# Sequential Single-Residue Changes in an 81-Residue Minibinder to a Nonstructural Protein

The target is a nonstructural protein, shown here as the 80 residues modelled.

Target sequence: MKYFVFAIRDAKVGFMAPTVEQNAPSAVRNFEHAVQNSFSLMNSHPGDYDLYQIGTFDSDSGEIEKQLPEHLCSASDIVR

Starting binder sequence: SKLRRIIERILAENPGGKPPSKEFMEKMMELSALVEAGEVSISEAKEMLESWLEEAIEEEEYEAALDILDLIEIAERKLAQ

Here is the predicted structure of the unmutated complex.
């Protein structure tokens, strides 16, 4: 089974530890929830955080394959 | 705060300083999730952040220290409510 690899990018620090999800909509939903947490830097400084898709994970072989980071959404579009 | 201004001046005087560390950022992101889940209180989170702030300053990780201070200020505002 193929999964997708996602990472939040902090504009000052770079990409945070990646997560694996079945699809991009699930990753976006999880990112939106995290950004709406009022006790987080993503909520207070949303201009610094963006979600990217960065690769794939094959759960049969254990292989990870990178891709050119693809921008999915910005925290600033979630926190108005 | 006076501490924030001191740190900001240090960073301005050392633009090629220590590279940013993700360790404190990853810990803060996890802490934010734990607080949102109700597993850690704001008061407990503030105590942890204050300890990490001292650590960051001692290790001269001043970018991380500013981010830790931001979250401490959020915690203080929430506790004041």
């Amino acid at each position: 089974m193929k999964y997708f690899v996602f990472a939040i990018r902090d504009a000052k620090v770079g990409f945070m530890a990646p997560t694996v999800e079945q699809n991009a909509p699930s990753a976006v939903r999880n990112f939106e929830h995290a950004v709406q947490n009022s006790f987080s830097l993503m909520n207070s400084h949303p201009g610094d955080y963006d979600l990217y898709q960065i690769g794939t994970f094959d759960s049969d072989s254990g292989e990870i394959e990178k891709q050119l980071p693809e921008h999915l959404c910005s925290a600033s579009d979630i926190v108005r | 705060s006076k501490l924030r201004r001191i740190i900001e001046r240090i960073l301005a005087e050392n633009p090629g300083g220590k590279p940013p560390s993700k360790e404190f950022m990853e810990k803060m992101m996890e802490l934010s999730a734990l607080v949102e889940a109700g597993e850690v209180s704001i008061s407990e989170a503030k105590e942890m952040l204050e300890s990490w702030l001292e650590e960051a300053i001692e290790e001269e990780e001043y970018e991380a220290a500013l981010d830790i201070l931001d979250l401490i200020e959020i915690a203080e505002r929430k506790l004041a409510q």

Structures and outcomes alike are computed, not measured: each effect below rests on how a structure prediction model scored the interface.

## A75L

The first candidate carried the change A75L in helix 4 of the binder. Ala75 packed its small methyl side chain against Phe39 of the target. The candidate was predicted to bind far more weakly than the starting design, which remained the best design so far. The model no longer placed the binder on the target with confidence, so there were no new contacts to compare. Leucine is considerably larger than alanine, and a likely reason is that the space beside Phe39 could not take the added bulk.

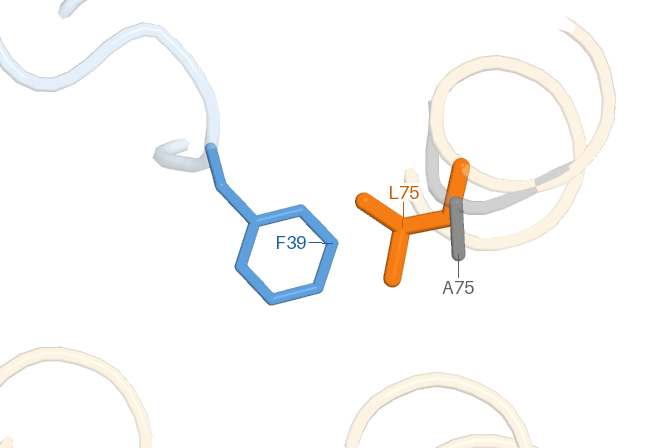
Close-up of A75L laid onto the earlier design's pose, with the old side chain in gray, the new one in orange and target residue Phe39 in blue. These views use one predicted model apiece and draw its polar contacts as dashes; a bond that most other predictions lack is treated as absent in the text.

## I74Q

The next change, I74Q, was made in the starting design at the neighboring position in helix 4. Ile74 made an apolar contact with target Phe39. The change was predicted to diminish binding severely, and the starting design was kept. Again the binder had no reliable placement. Glutamine is close to isoleucine in size but polar, so the loss probably reflects the poor match between an amide and the aromatic ring of Phe39.

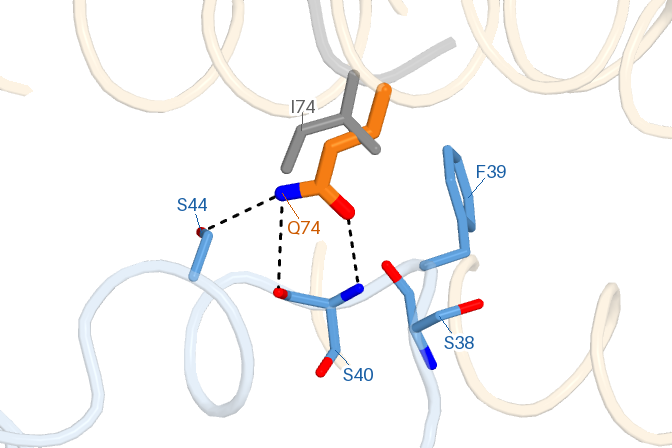
Close-up of I74Q, with target residues Phe39, Ser38, Ser40 and Ser44 drawn.

## D70E

This candidate introduced D70E into the starting design. Asp70, also in helix 4, lay against His45 of the target. Predicted binding was stronger, and D70E was carried forward in the best design so far. Glu70 kept the contact with His45 and added one with target Leu41. The two residues share the same negative charge, so the gain may come from the extra length of glutamate, which allowed it to touch more of the target.

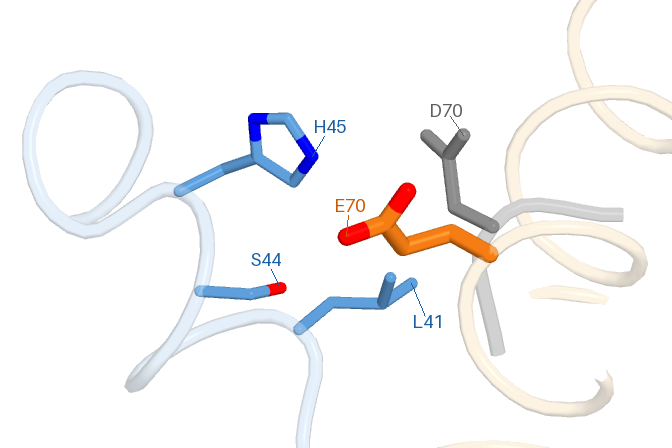
Close-up of D70E, with target residues Leu41, Ser44 and His45 drawn.

## E63I

E63I was added to the design carrying D70E. Glu63, near the start of helix 4, made only marginal contact with Lys12 of the target. The candidate was expected to be a stronger binder, and E63I joined D70E in the best design so far. Ile63 packed more fully against Lys12. Elsewhere, binder Lys22 gained a contact with target Phe15, while binder Asp67 came close to target Asp10, a pairing of like charges that would not be expected to help. The improvement may stem from isoleucine packing against the hydrocarbon part of the lysine side chain.

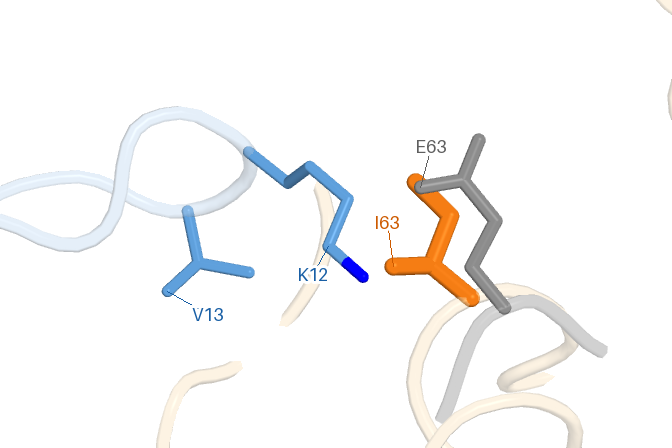
Close-up of E63I, with target residues Lys12 and Val13 drawn.

## K22Y

The change K22Y replaced a helix 2 residue of the binder with many contacts. Lys22 packed against Val13, Gly14, Phe15 and Met16 of the target, and its side chain hydrogen-bonded to the backbone of Phe15. Predicted affinity was lower, so Lys22 was retained. Tyr22 touched only Val13, hydrogen-bonding to its backbone as well. Binder Met25 gained a contact with target Met16, but the salt bridge between binder Asp67 and target Lys12 disappeared. The narrower set of contacts and the lost salt bridge together offer a plausible explanation.

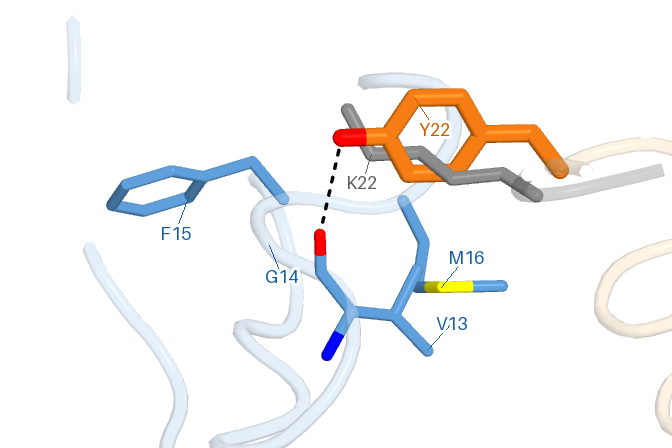
Close-up of K22Y, with target residues Val13, Gly14, Phe15 and Met16 drawn.

## I74V

Position 74 was revisited with I74V, made in the design carrying D70E and E63I. Ile74 still packed against target Phe39. This smaller change was also predicted to diminish binding, though not as drastically as glutamine had, and the best design so far stood unchanged. Val74 kept the contact with Phe39. Valine is apolar like isoleucine but one carbon shorter, so it probably filled the space beside the ring less completely.

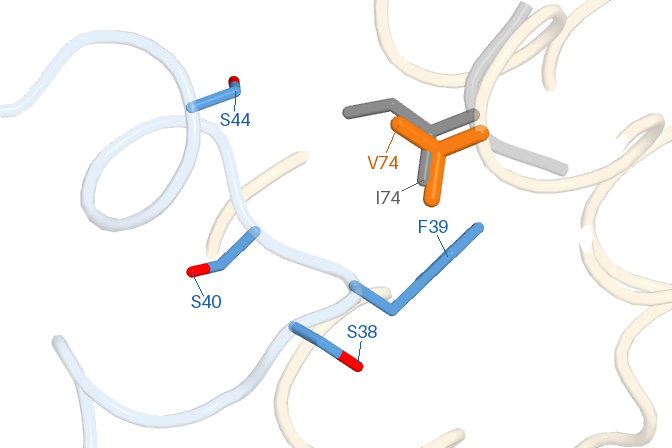
Close-up of I74V, with target residues Phe39, Ser38, Ser40 and Ser44 drawn.

## M25Y

M25Y exchanged one large side chain for another in helix 2. Met25 packed against Val13 of the target. The candidate was predicted to boost binding, and M25Y was carried forward alongside D70E and E63I. Tyr25 held on to Val13 and also reached target Lys12 and Leu41. Binder Met29 gained a contact with target Ile8, and binder Leu49 gained one with target Phe39. Lys22 gave up its contacts with Gly14 and Phe15, and Asp67 no longer sat close to Asp10. The broad aromatic side chain of tyrosine, which spans more of the surface than methionine did, is the likeliest source of the gain.

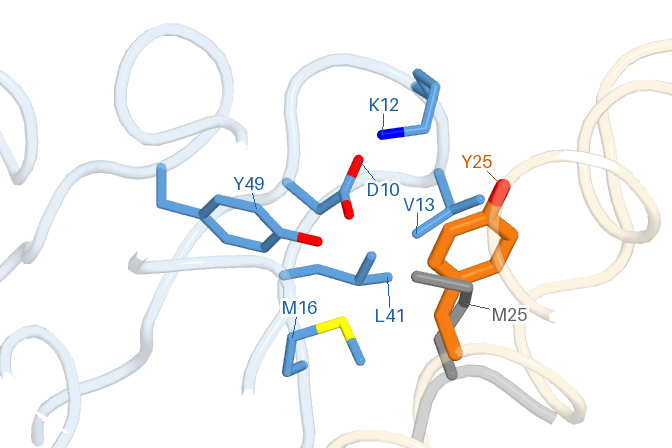
Close-up of M25Y, with target residues Asp10, Lys12, Val13, Met16, Leu41 and Tyr49 drawn.

## E26L

The change E26L was made beside the new tyrosine. Glu26 packed against target Met16, and its side chain hydrogen-bonded to the backbone of Ala17. Predicted binding was essentially unchanged, and Glu26 was kept. Leu26 still packed against Met16 but could not form the hydrogen bond. A better apolar match with methionine may have offset that loss.

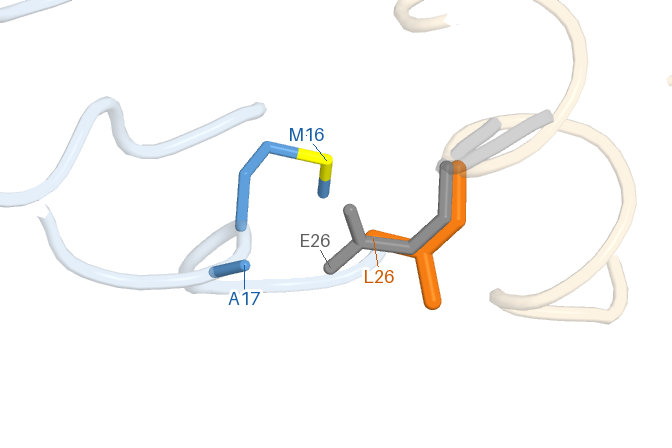
Close-up of E26L, with target residues Met16 and Ala17 drawn.

## L71K

L71K placed a charged residue in helix 4 of the best design so far. Leu71 packed against three target residues: Phe39, Ser40 and Leu41. The candidate was expected to be a far weaker binder, and Leu71 was retained. No dependable placement of the binder remained. Lysine is long enough to reach the same area, but its positive charge is poorly suited to a site lined by Phe39 and Leu41, which probably accounts for the loss.

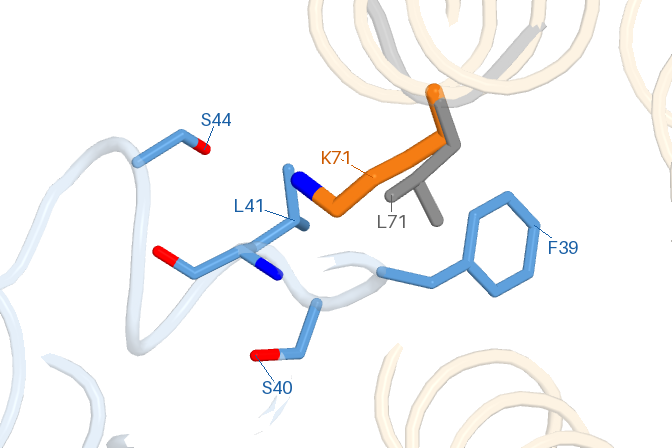
Close-up of L71K laid onto the earlier design's pose, with target residues Phe39, Ser40, Leu41 and Ser44 drawn.

## M29W

The next candidate carried M29W in helix 2. Met29 packed against Ile8, Met16 and Met42 of the target. Predicted affinity was much lower, and the best design so far was unchanged. Trp29 kept its contacts with Ile8 and Met42 but lost Met16. Glu26 lost both its contact with Met16 and its hydrogen bond to Ala17, and Leu49 lost Phe39; Lys22 regained Gly14. Tryptophan is bulkier and more rigid than methionine, and it may have disturbed the neighboring contacts for that reason.

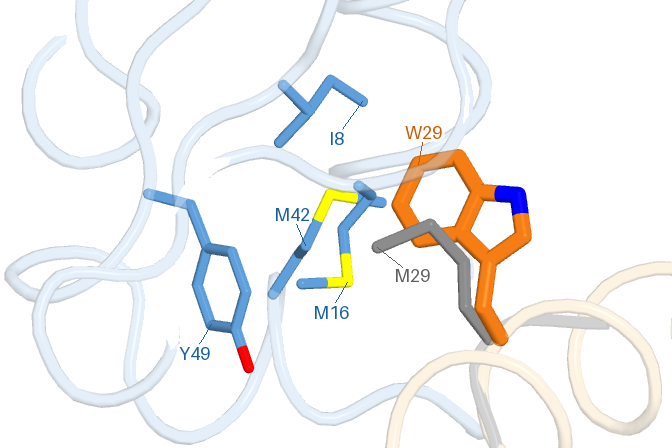
Close-up of M29W, with target residues Ile8, Met16, Met42 and Tyr49 drawn.

## S32R

S32R replaced a small polar residue of helix 2 with a long, charged one. Ser32 packed against target Ser40, its side chain hydrogen-bonded to the backbone of Phe39, and its own backbone hydrogen-bonded to Asn37. The change was predicted to diminish binding by a wide margin, so Ser32 stayed. The binder was no longer positioned with confidence. Arginine is much larger than serine, and probably did not fit where serine had sat close to the target.

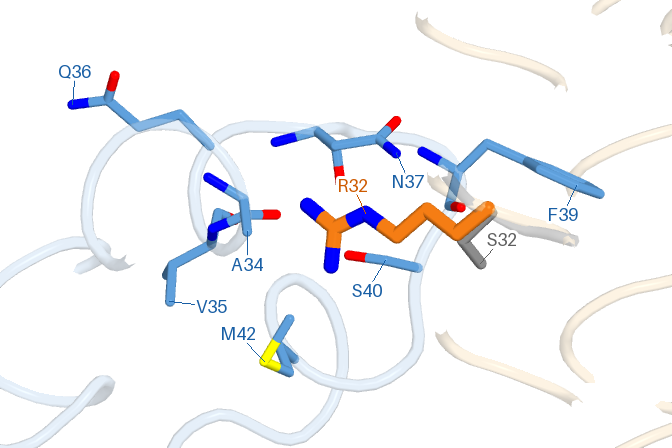
Close-up of S32R laid onto the earlier design's pose, with target residues Ala34, Val35, Gln36, Asn37, Phe39, Ser40 and Met42 drawn.

## I63E

I63E returned position 63 to its original residue, now with Tyr25 and Glu70 present. Ile63 packed against Lys12 of the target. Predicted binding was about the same, and Ile63 was kept. Glu63 also packed against Lys12, where its negative charge may suit the lysine about as well as an apolar side chain does. The advantage that isoleucine had shown before M25Y was therefore not evident in this setting.

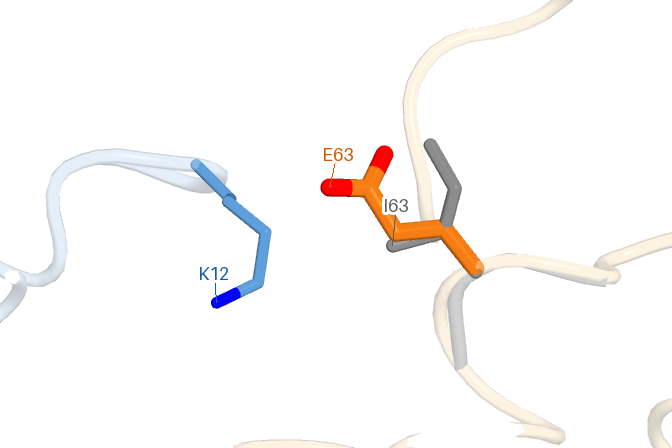
Close-up of I63E, with target residue Lys12 drawn.

## P20Y

P20Y changed a loop residue just ahead of helix 2. Pro20 packed against target Val13. Predicted binding was weaker, and Pro20 was retained. Tyr20 preserved the contact with Val13, while the more distant contact between binder Leu49 and target Phe39 was lost. The contacts at position 20 do not explain the result; one possibility is that the loop lost some of the rigidity that proline provides.

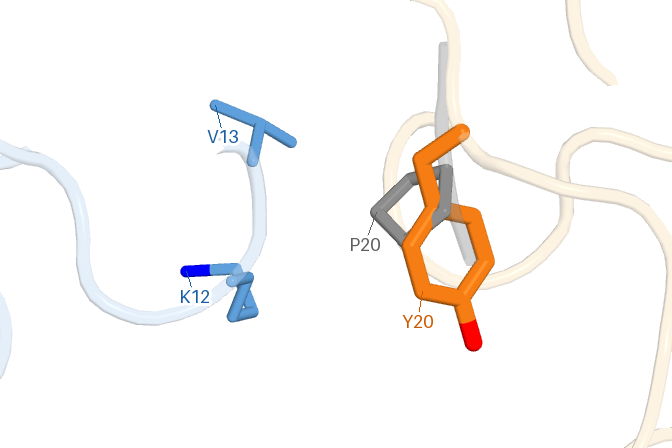
Close-up of P20Y, with target residues Lys12 and Val13 drawn.

## D67M

The change D67M removed a negative charge from helix 4. Asp67 formed a salt bridge with target Lys12 and packed against Leu41. The candidate was predicted to be a much weaker binder, leaving the best design so far in place. Confidence in the docked position was lost. Methionine can pack against leucine but cannot pair with a positive charge, so the missing salt bridge is the probable cause.

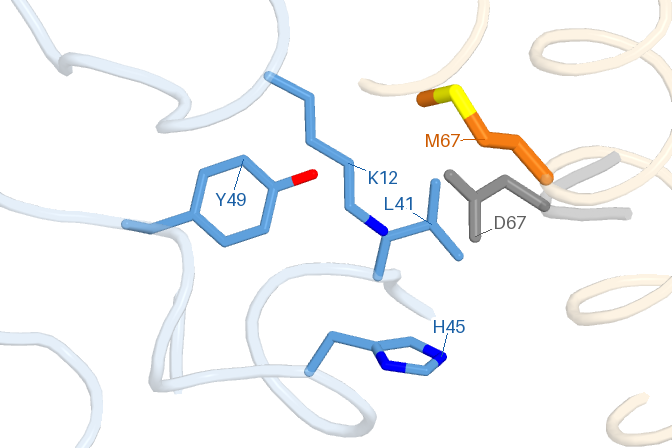
Close-up of D67M, with target residues Lys12, Leu41, His45 and Tyr49 drawn.

## E50L

E50L was made in helix 3, where Glu50 had no lasting contact with the target. Predicted affinity held steady, and Glu50 was kept. Leu50 made no lasting contact either, which is consistent with the absence of any clear effect.

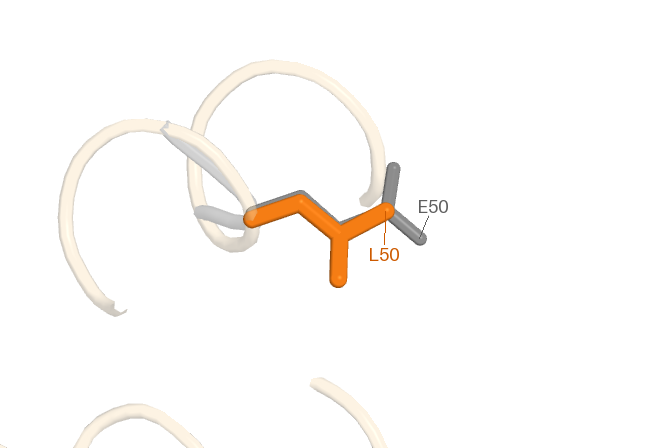
Close-up of E50L, where no target residue is close enough to be drawn.

## A75Q

The last candidate returned to position 75 with A75Q. Ala75 still packed against target Phe39. Binding was predicted to be far weaker, and Ala75 was retained. As with leucine, the binder lost its confident placement. Glutamine is polar and leucine is not, but both are much larger than alanine, which makes size the more likely problem at this position.

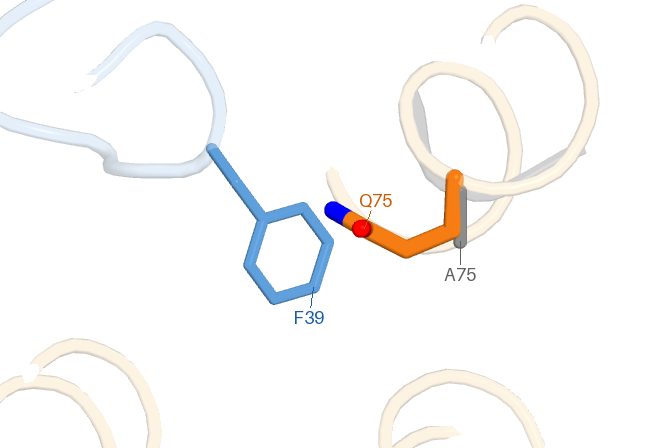
Close-up of A75Q laid onto the earlier design's pose, with target residue Phe39 drawn.

## Final Design

The best design overall combined D70E, E63I and M25Y, and its predicted binding was far stronger than that of the starting design.

Final binder sequence: SKLRRIIERILAENPGGKPPSKEFYEKMMELSALVEAGEVSISEAKEMLESWLEEAIEEEEYIAALDILELIEIAERKLAQ

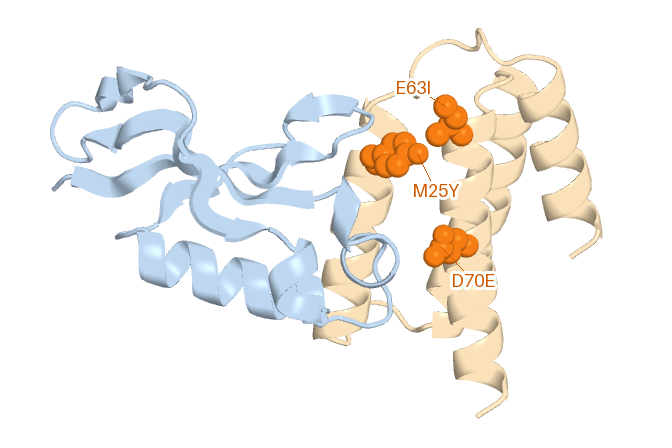
The whole final complex, with the target in pale blue, the binder in pale orange and the side chains that differ from the start as orange spheres.

## What This Target Wants from a Binder

The predictions favor a close-fitting, mostly apolar surface around target Phe39. Binder Val35, Ile42, Ala45, Leu49, Leu71, Ile74 and Ala75 all packed there. Of these, only three were varied: position 74 favored isoleucine over valine or glutamine, position 75 favored alanine over two larger residues, and position 71 favored leucine over lysine.

Around target Lys12 and Val13, a broad aromatic residue at position 25 was favored over methionine. Asp67 appears valuable for its salt bridge with Lys12, and Lys22 was preferred to tyrosine. At position 70, the longer acid was favored beside His45. Position 63 is less certain: isoleucine helped at first, but glutamate did equally well once Tyr25 and Glu70 were in place.

In helix 2, the predictions favor a small serine at position 32 and a methionine at 29 rather than tryptophan. Proline was preferred to tyrosine at 20. Positions 26 and 50 tolerated leucine without a clear gain or loss.

The changes to avoid are added bulk at positions 75, 32 and 29, polar or charged replacements beside Phe39 at 74 and 71, and loss of the negative charge at 67.